Side-chain swaps in an antibody Fv against a bacterial translational repressor

The target is the cytotoxic translational repressor of a bacterial toxin-antitoxin stability system.

Target sequence: MYVVRLTRQAEKQKEKLPEKVKGALLFLLHEISRSGPVRGDWTNYGKLAPKRHHCHIKKGKPTYIAVWQEMGGEVRLVEITYVGTHEKAPY

Starting Fv, with VH and VL each numbered sequentially: VH: QVQLQQSGPRLVRPSQTLSLTCAISGDSITASMTLWNWIRQSPSRGLEWLGYTKYRSSWSNDYAVSVKSRITVNPDTSRNQFTLQLNSVTPEDTALYYCARMQVLDSNLYWGQGTLVTVSS VL: QSALTQPASVSGSPGQSITISCTGTSSDFGYGDFVSWYQQHPDKAPKVLLYYVKKRASGVSSRFSGSKSGNTASLTISGLQAEDQADYHCSSLNSRLRWVFGGGTKLTVL

The two are predicted to dock like this:
Amino acid sequence: MYVVRLTRQAEKQKEKLPEKVKGALLFLLHEISRSGPVRGDWTNYGKLAPKRHHCHIKKGKPTYIAVWQEMGGEVRLVEITYVGTHEKAPY
Amino acid sequence: QVQLQQSGPRLVRPSQTLSLTCAISGDSITASMTLWNWIRQSPSRGLEWLGYTKYRSSWSNDYAVSVKSRITVNPDTSRNQFTLQLNSVTPEDTALYYCARMQVLDSNLYWGQGTLVTVSS
Amino acid sequence: QSALTQPASVSGSPGQSITISCTGTSSDFGYGDFVSWYQQHPDKAPKVLLYYVKKRASGVSSRFSGSKSGNTASLTISGLQAEDQADYHCSSLNSRLRWVFGGGTKLTVL
């Protein structure tokens, strides 16, 4: 099991999401928590770095994406560092 | 319209396995962003979520901590149904059991009709 | 473990408004977005009224409204009618991404 949390900035981004996009995000968080940070069955999933991942969570105009980071230490921790439009993605 | 029809025995002896089936019509068990749940209700504990199965390229499950060691939820795509198996039951497992469809993206949680299961000698 | 706390019973007269509370910890509400309310008549399965805190399910009367402030979610029923007499349950997705339920509230229409 992984502990999944959002950064303060990602929390603010989540609150501004359309309801269906927020639902898709919560589904992604659940899957990471149970099955880990590699989500190859999500649209456009890829690694941005060895422990940094992204995928599309809702296709459309605009397309929404999430970025997450595996954190070190004793706890299997994953942080969502960005959720928002593909246009404004930090990569 | 989504409908859930439950079936299974209503009396189970202690230490045996409780087994219930939920047949789905009006939707596919592989529907996107959908959780296929088992929930039970008793006077002492109220509504209690037990677990679900879901499909996203492959099947995966999640279970409540209180039953995790004894529960299995199995999908059957060919019959468009899913089952609950709860091993090693005791009288404390006596409850009204529901299956339920939970759609994360859209409205309408759909509940089965309920099955009262009594665990006693 | 920690169930959401609801009053055991509430009552009201036809035409009045009543509010049912659902209180938990911040951990019980997790991200705070996935609060649902269900109506259950005797010998019937629960029926969803609200989800995402305040969004009404298809076909649900606008007399049912929801809100959340801090760690308390609320269901308000305005223009109370006899058929509103039922049990009402709340649920949430907790911080471990698992579903938790409230203890239920019996609404009596006098």
């Amino acid at each position: 099991m992984y502990v999944v949390r959002l950064t303060r900035q990602a929390e603010k981004q989540k609150e501004k999401l359309p309801e269906k996009v927020k639902g898709a995000l919560l589904f992604l968080l659940h899957e990471i928590s149970r099955s880990g940070p590699v989500r190859g069955d999500w649209t456009n999933y890829g690694k941005l770095a060895p422990k940094r991942h992204h995928c599309h969570i809702k296709k459309g105009k605009p397309t929404y994406i999430a970025v997450w980071q595996e954190m070190g230490g004793e706890v299997r921790l994953v942080e969502i560092t960005y959720v928002g439009t593909h246009e404004k993605a930090p990569y | 319209q989504v409908q859930l029809q439950q079936s299974g025995p209503r009396l189970v002896r202690p230490s045996q396995t409780l087994s219930l089936t939920c047949a789905i019509s009006g939707d596919s068990i592989t529907a996107s962003m959908t959780l296929w749940n088992w929930i039970r209700q008793s006077p002492s504990r109220g509504l209690e979520w037990l677990g679900y199965t879901k499909y996203r390229s492959s099947w995966s499950n999640d279970y409540a901590v209180s039953v995790k060691s004894r529960i299995t939820v199995n999908p059957d795509t060919s019959r468009n149904q899913f089952t609950l198996q709860l091993n090693s039951v005791t009288p404390e497992d006596t409850a009204l059991y529901y299956c339920a469809r939970m759609q994360v993206l859209d409205s309408n949680l759909y509940w089965g009709q309920g099955t009262l299961v009594t665990v006693s000698s | 473990q920690s169930a959401l706390t609801q009053p055991a019973s509430v009552s009201g007269s036809p035409g009045q408004s009543i509010t049912i509370s659902c209180t938990g910890t911040s951990s019980d509400f997790g991200y705070g977005d996935f609060v649902s309310w269900y109506q259950q008549h005797p010998d019937k399965a629960p029926k969803v009224l609200l989800y995402y805190v305040k969004k009404r399910a298809s076909g649900v009367s606008s007399r049912f409204s929801g809100s959340k402030s801090g760690n308390t979610a609320s269901l308000t029923i305005s223009g109370l009618q006899a058929e509103d007499q039922a049990d009402y349950h709340c649920s949430s997705l907790n911080s471990r991404l698992r579903w938790v339920f409230g203890g239920g509230t019996k609404l009596t229409v006098l």

Every structure and binding effect described here is a computed prediction rather than a measurement.

The first mutant carries VH L105->I in CDR-H3, and its predicted binding is about the same as that of the starting design. Leucine rests against target A24, whereas isoleucine meets target K20, roughly a helical turn away. Moving the branch point of this hydrophobic side chain seems to trade one contact for another of similar value. The starting design remains the running best.

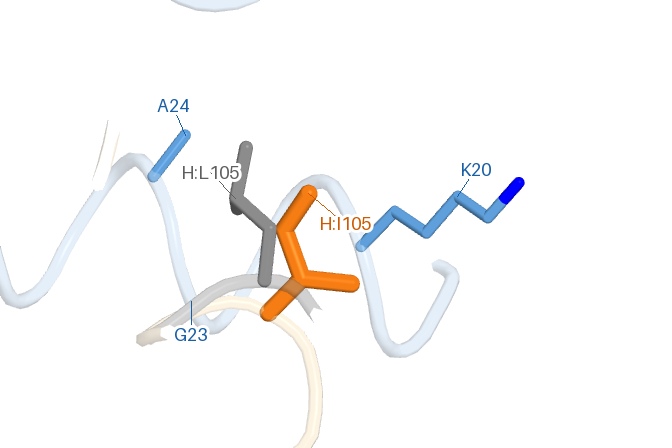
VH L105->I, with the old side chain in gray, the new one in orange, and target K20, G23 and A24 in blue. Here and below, any dashes link polar atoms that lie close in one sampled model; a bond that most other predictions lack is treated as absent in the text.

VL K55->N, in CDR-L2, is expected to leave affinity essentially unchanged and is not kept. The lysine's salt bridge to target E19 becomes a hydrogen bond from the neutral amide. Elsewhere, VH K54 gains packing against target H30, while VL Y31 and VL D33 lose theirs against target L26 and K22, respectively. A positive charge at VL 55 appears to be optional.

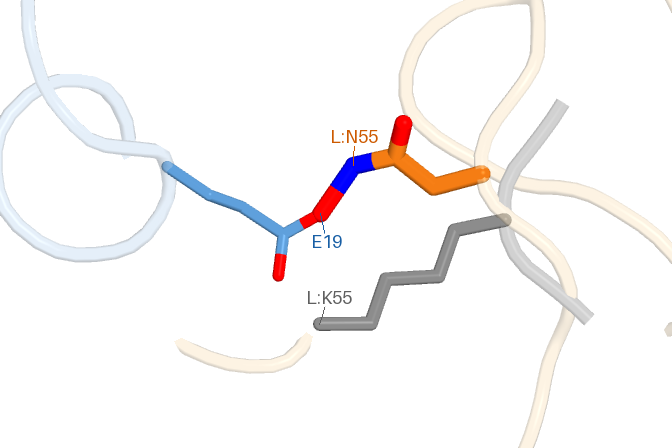
VL K55->N beside target E19.

With VL R98->D in CDR-L3, predicted binding stays level with the running best. Arginine only grazes target M1, while aspartate forms a salt bridge with target R34. VH L35 also comes against target F27, but VH S57 loses its hydrogen bond to target D41 and VL D33 its packing against target K22. The gains and losses may cancel, and the swap is set aside.

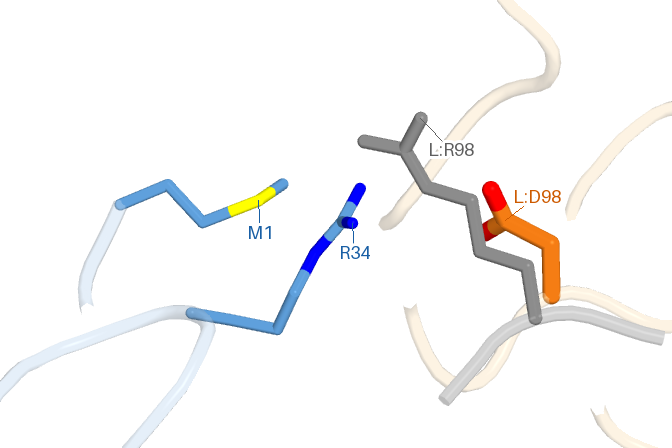
VL R98->D with target M1 and R34.

In CDR-H2, VH K54->V makes no appreciable difference to predicted affinity, so the lysine stays. Its long side chain lies against target F27 and E31, whereas the shorter valine keeps only F27. A small hydrocarbon surface next to that aromatic ring may be all this position needs to supply.

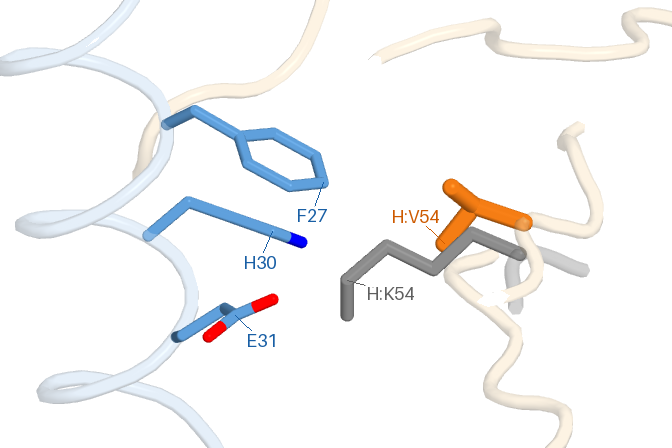
VH K54->V near target F27, H30 and E31.

The mutant VH L105->Q is predicted to bind about as well as the running best and is not carried forward. Where leucine sits against target A24, the polar glutamine merely brushes target E19, K20, G23 and A24. The hydrogen bond from VH S57 to target D41 disappears, as does the packing of VH V104 against target G23. Together with the isoleucine result, this suggests that VH 105 contributes little.

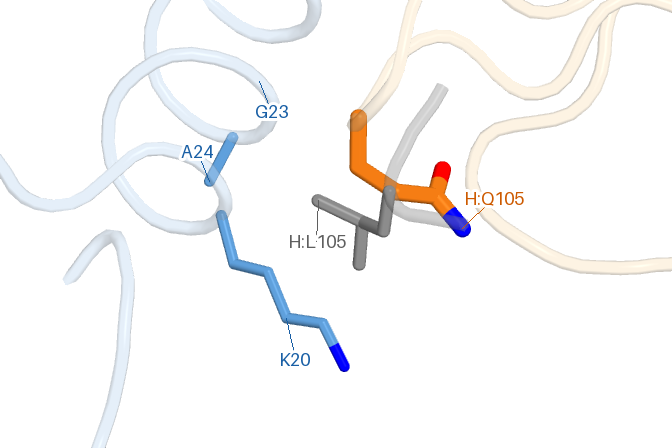
VH L105->Q alongside target K20, G23 and A24.

Predicted affinity holds steady with VH S57->R in CDR-H2. Serine hydrogen-bonds to D41 in a target loop, and arginine instead leans against that residue without forming a salt bridge. Placing opposite charges near each other does not guarantee that they pair. The running best keeps its serine.

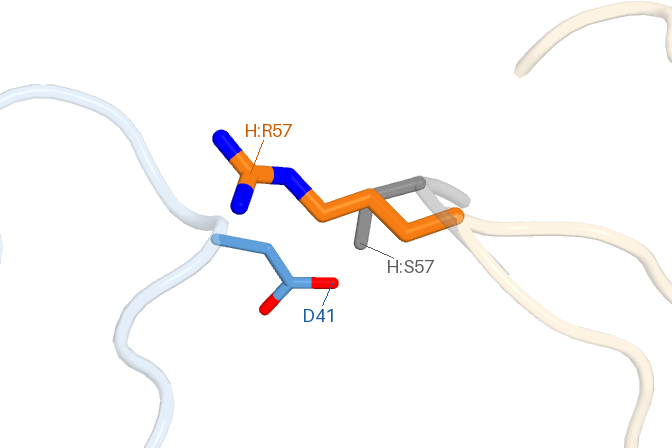
VH S57->R next to target D41.

VH M33->G, in CDR-H1, is expected to reduce affinity sharply and is rejected. Methionine nestles against target F27 and W42, and its flexible, sulfur-containing chain is well suited to aromatic rings. The glycine mutant has no reliably predicted binding geometry, so its contacts cannot be described. Removing the side chain probably leaves a gap in the hydrophobic packing and may also loosen the loop.

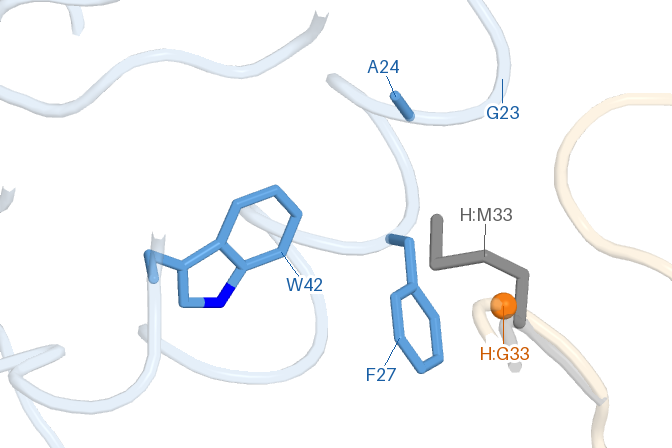
VH M33->G with target G23, A24, F27 and W42.

For VH M33->R, predicted binding is much weaker than for the running best, and the methionine is retained. This mutant cannot be placed on the target with confidence either. Arginine has ample length to reach target F27 and W42, so size alone seems insufficient. Its bulky, charged tip is plausibly costly to bury where methionine fits.

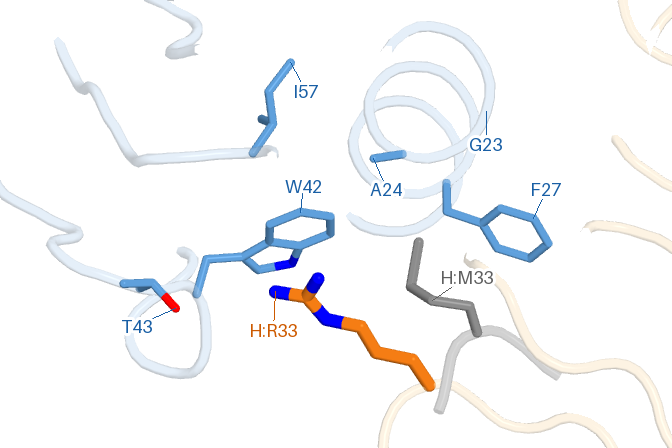
VH M33->R amid target G23, A24, F27, W42, T43 and I57.

At the same position, VH M33->N gives weaker predicted binding and is discarded, though the drop is smaller than with glycine or arginine. Again the bound arrangement is uncertain. Asparagine is neutral but short and polar, and presumably covers target F27 and W42 poorly. Taken together, these swaps suggest that the site prefers both reach and nonpolar character.

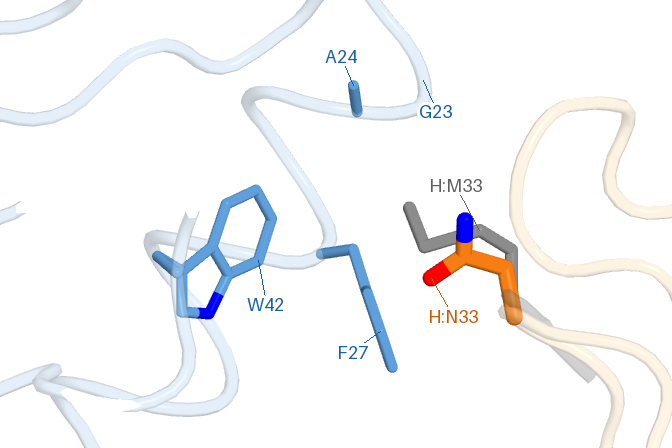
VH M33->N shown with target G23, A24, F27 and W42.

VL D33->H, in CDR-L1, leaves predicted binding about where it was. Aspartate makes salt bridges to target K14 and K22 and packs against the latter, but it also lies near the negatively charged target E15. Histidine keeps only the packing against K22. Relief from repulsion may offset the lost salt bridges, or these may be worth little in water. The aspartate stays.

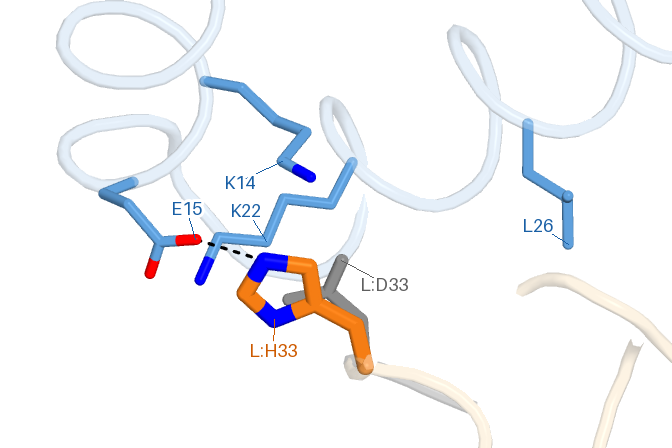
VL D33->H near target K14, E15, K22 and L26.

No real change in affinity is expected from VL K55->R, which is not adopted. Arginine preserves the lysine's salt bridge to target E19 and adds packing against it, while VH S57 loses its hydrogen bond to target D41. Since lysine, asparagine and arginine fare alike, the precise way of meeting E19 seems to matter little.

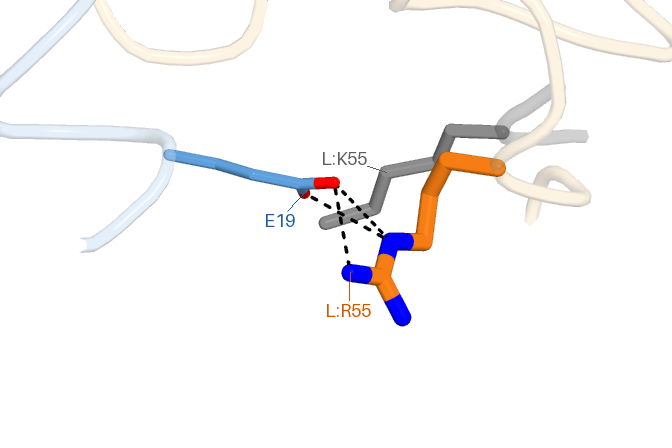
VL K55->R together with target E19.

The CDR-H3 swap VH V104->Q is roughly neutral for predicted affinity, and the running best is unchanged. Valine fits against target G23 and F27, while glutamine makes only glancing contact with G23. The contacts do not explain why this loss is tolerated, but the result suggests that not every neighbor of F27 matters as much as VH M33.

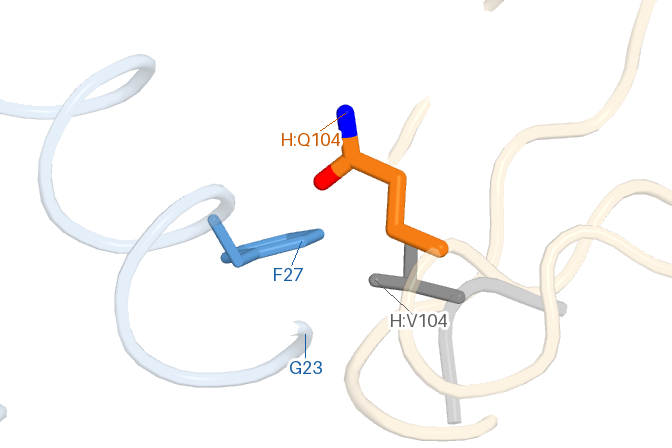
VH V104->Q beside target G23 and F27.

With VL Y31->Q in CDR-L1, predicted binding is weaker, so the tyrosine is kept. Tyrosine lies against target L6, L26 and L29 and hydrogen-bonds to the backbone of target V4, while its own backbone bonds to target K14. No dependable complex emerges for the mutant. Glutamine can still form hydrogen bonds, but it lacks a broad aromatic face to lay against the leucines, which is a likely reason for the loss.

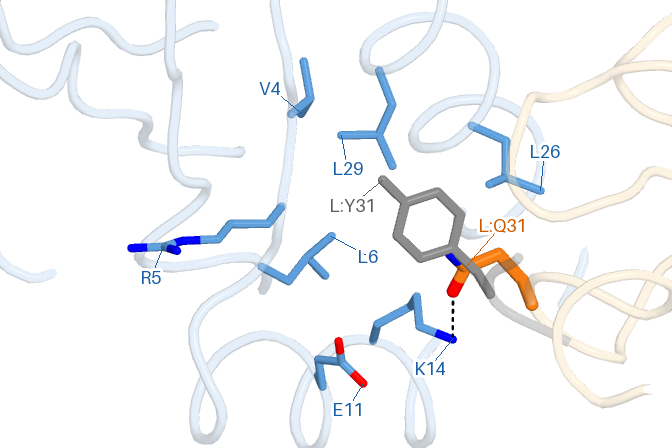
VL Y31->Q among target V4, R5, L6, E11, K14, L26 and L29.

VH R56->H, in CDR-H2, is expected to enhance affinity greatly, and this mutant becomes the running best. Arginine packs only against target W42. Histidine keeps that contact, adds a hydrogen bond to W42, and also meets target F27 and E31. Its compact ring, both aromatic and polar, appears to suit this patch better than a long, charged chain.

The surroundings shift too. VH K54 now presses against target H30, VH S57 against target D41, and framework residue VH D62 hydrogen-bonds to H30. VL Y31 gives up its packing with target L6 and L29, and VL D33 is no longer close to the like charge of target E15. Some of the benefit may therefore come from a resettling of the wider interface.

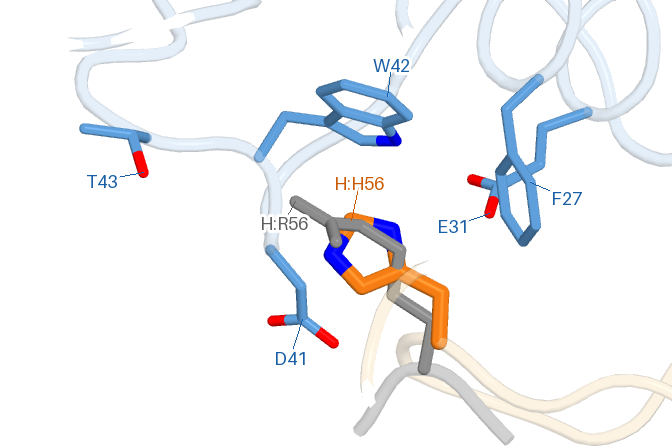
VH R56->H with target F27, E31, D41, W42 and T43.

Adding VH S60->K in CDR-H2 to the design carrying VH H56 makes predicted binding stronger, and the swap joins the running best. Serine has no consistent contact with the target. Lysine extends along target E31 and R34 and forms a salt bridge with E31, which apparently outweighs its proximity to the positive charge of target R39. Meanwhile, VH H56 stops packing against E31 and gains a hydrogen bond to the backbone of target D41.

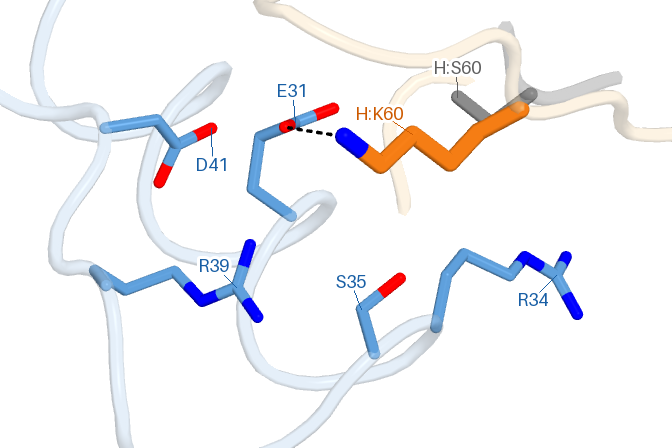
VH S60->K near target E31, R34, S35, R39 and D41.

The best design overall is VH R56->H/S60->K with VL unchanged. Its predicted binding is much stronger than that of the starting design, and its interface is modelled with confidence.

Final Fv: VH: QVQLQQSGPRLVRPSQTLSLTCAISGDSITASMTLWNWIRQSPSRGLEWLGYTKYHSSWKNDYAVSVKSRITVNPDTSRNQFTLQLNSVTPEDTALYYCARMQVLDSNLYWGQGTLVTVSS VL: QSALTQPASVSGSPGQSITISCTGTSSDFGYGDFVSWYQQHPDKAPKVLLYYVKKRASGVSSRFSGSKSGNTASLTISGLQAEDQADYHCSSLNSRLRWVFGGGTKLTVL

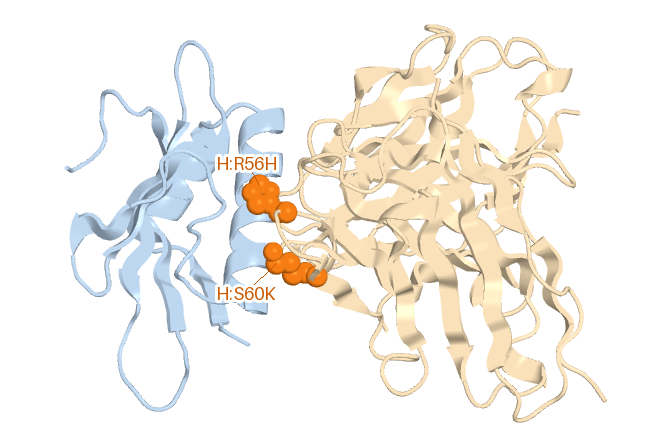
The whole final complex, with the target in pale blue, the binder in pale orange, and the side chains of VH H56 and K60 as orange spheres.

Against this target, the predictions favor a binder that covers the aromatic patch of target F27 and W42. That calls for a long, nonpolar side chain at VH 33, where methionine beats every alternative tried, and a compact ring that can hydrogen-bond, histidine, at VH 56. Next to the patch, they favor a lysine at VH 60 that reaches target E31. In the final model, VH Y52, K54 and D62 also hydrogen-bond to target H30 and VH D62 pairs with target R34, although no swap tests Y52 or D62. At VL 31, tyrosine is preferred to glutamine in the starting design, and it ends up against target K14, K22 and L26.

The predictions argue against glycine, arginine or asparagine at VH 33, and against trading the VL 31 ring for an amide. They are largely indifferent to the swaps tried in the starting design at VH 54, 57, 104 and 105 and at VL 33, 55 and 98. Gaining or losing a salt bridge often leaves predicted affinity unchanged, so the priority they suggest is close packing on the target's aromatic and leucine surfaces, with charge pairing added alongside it.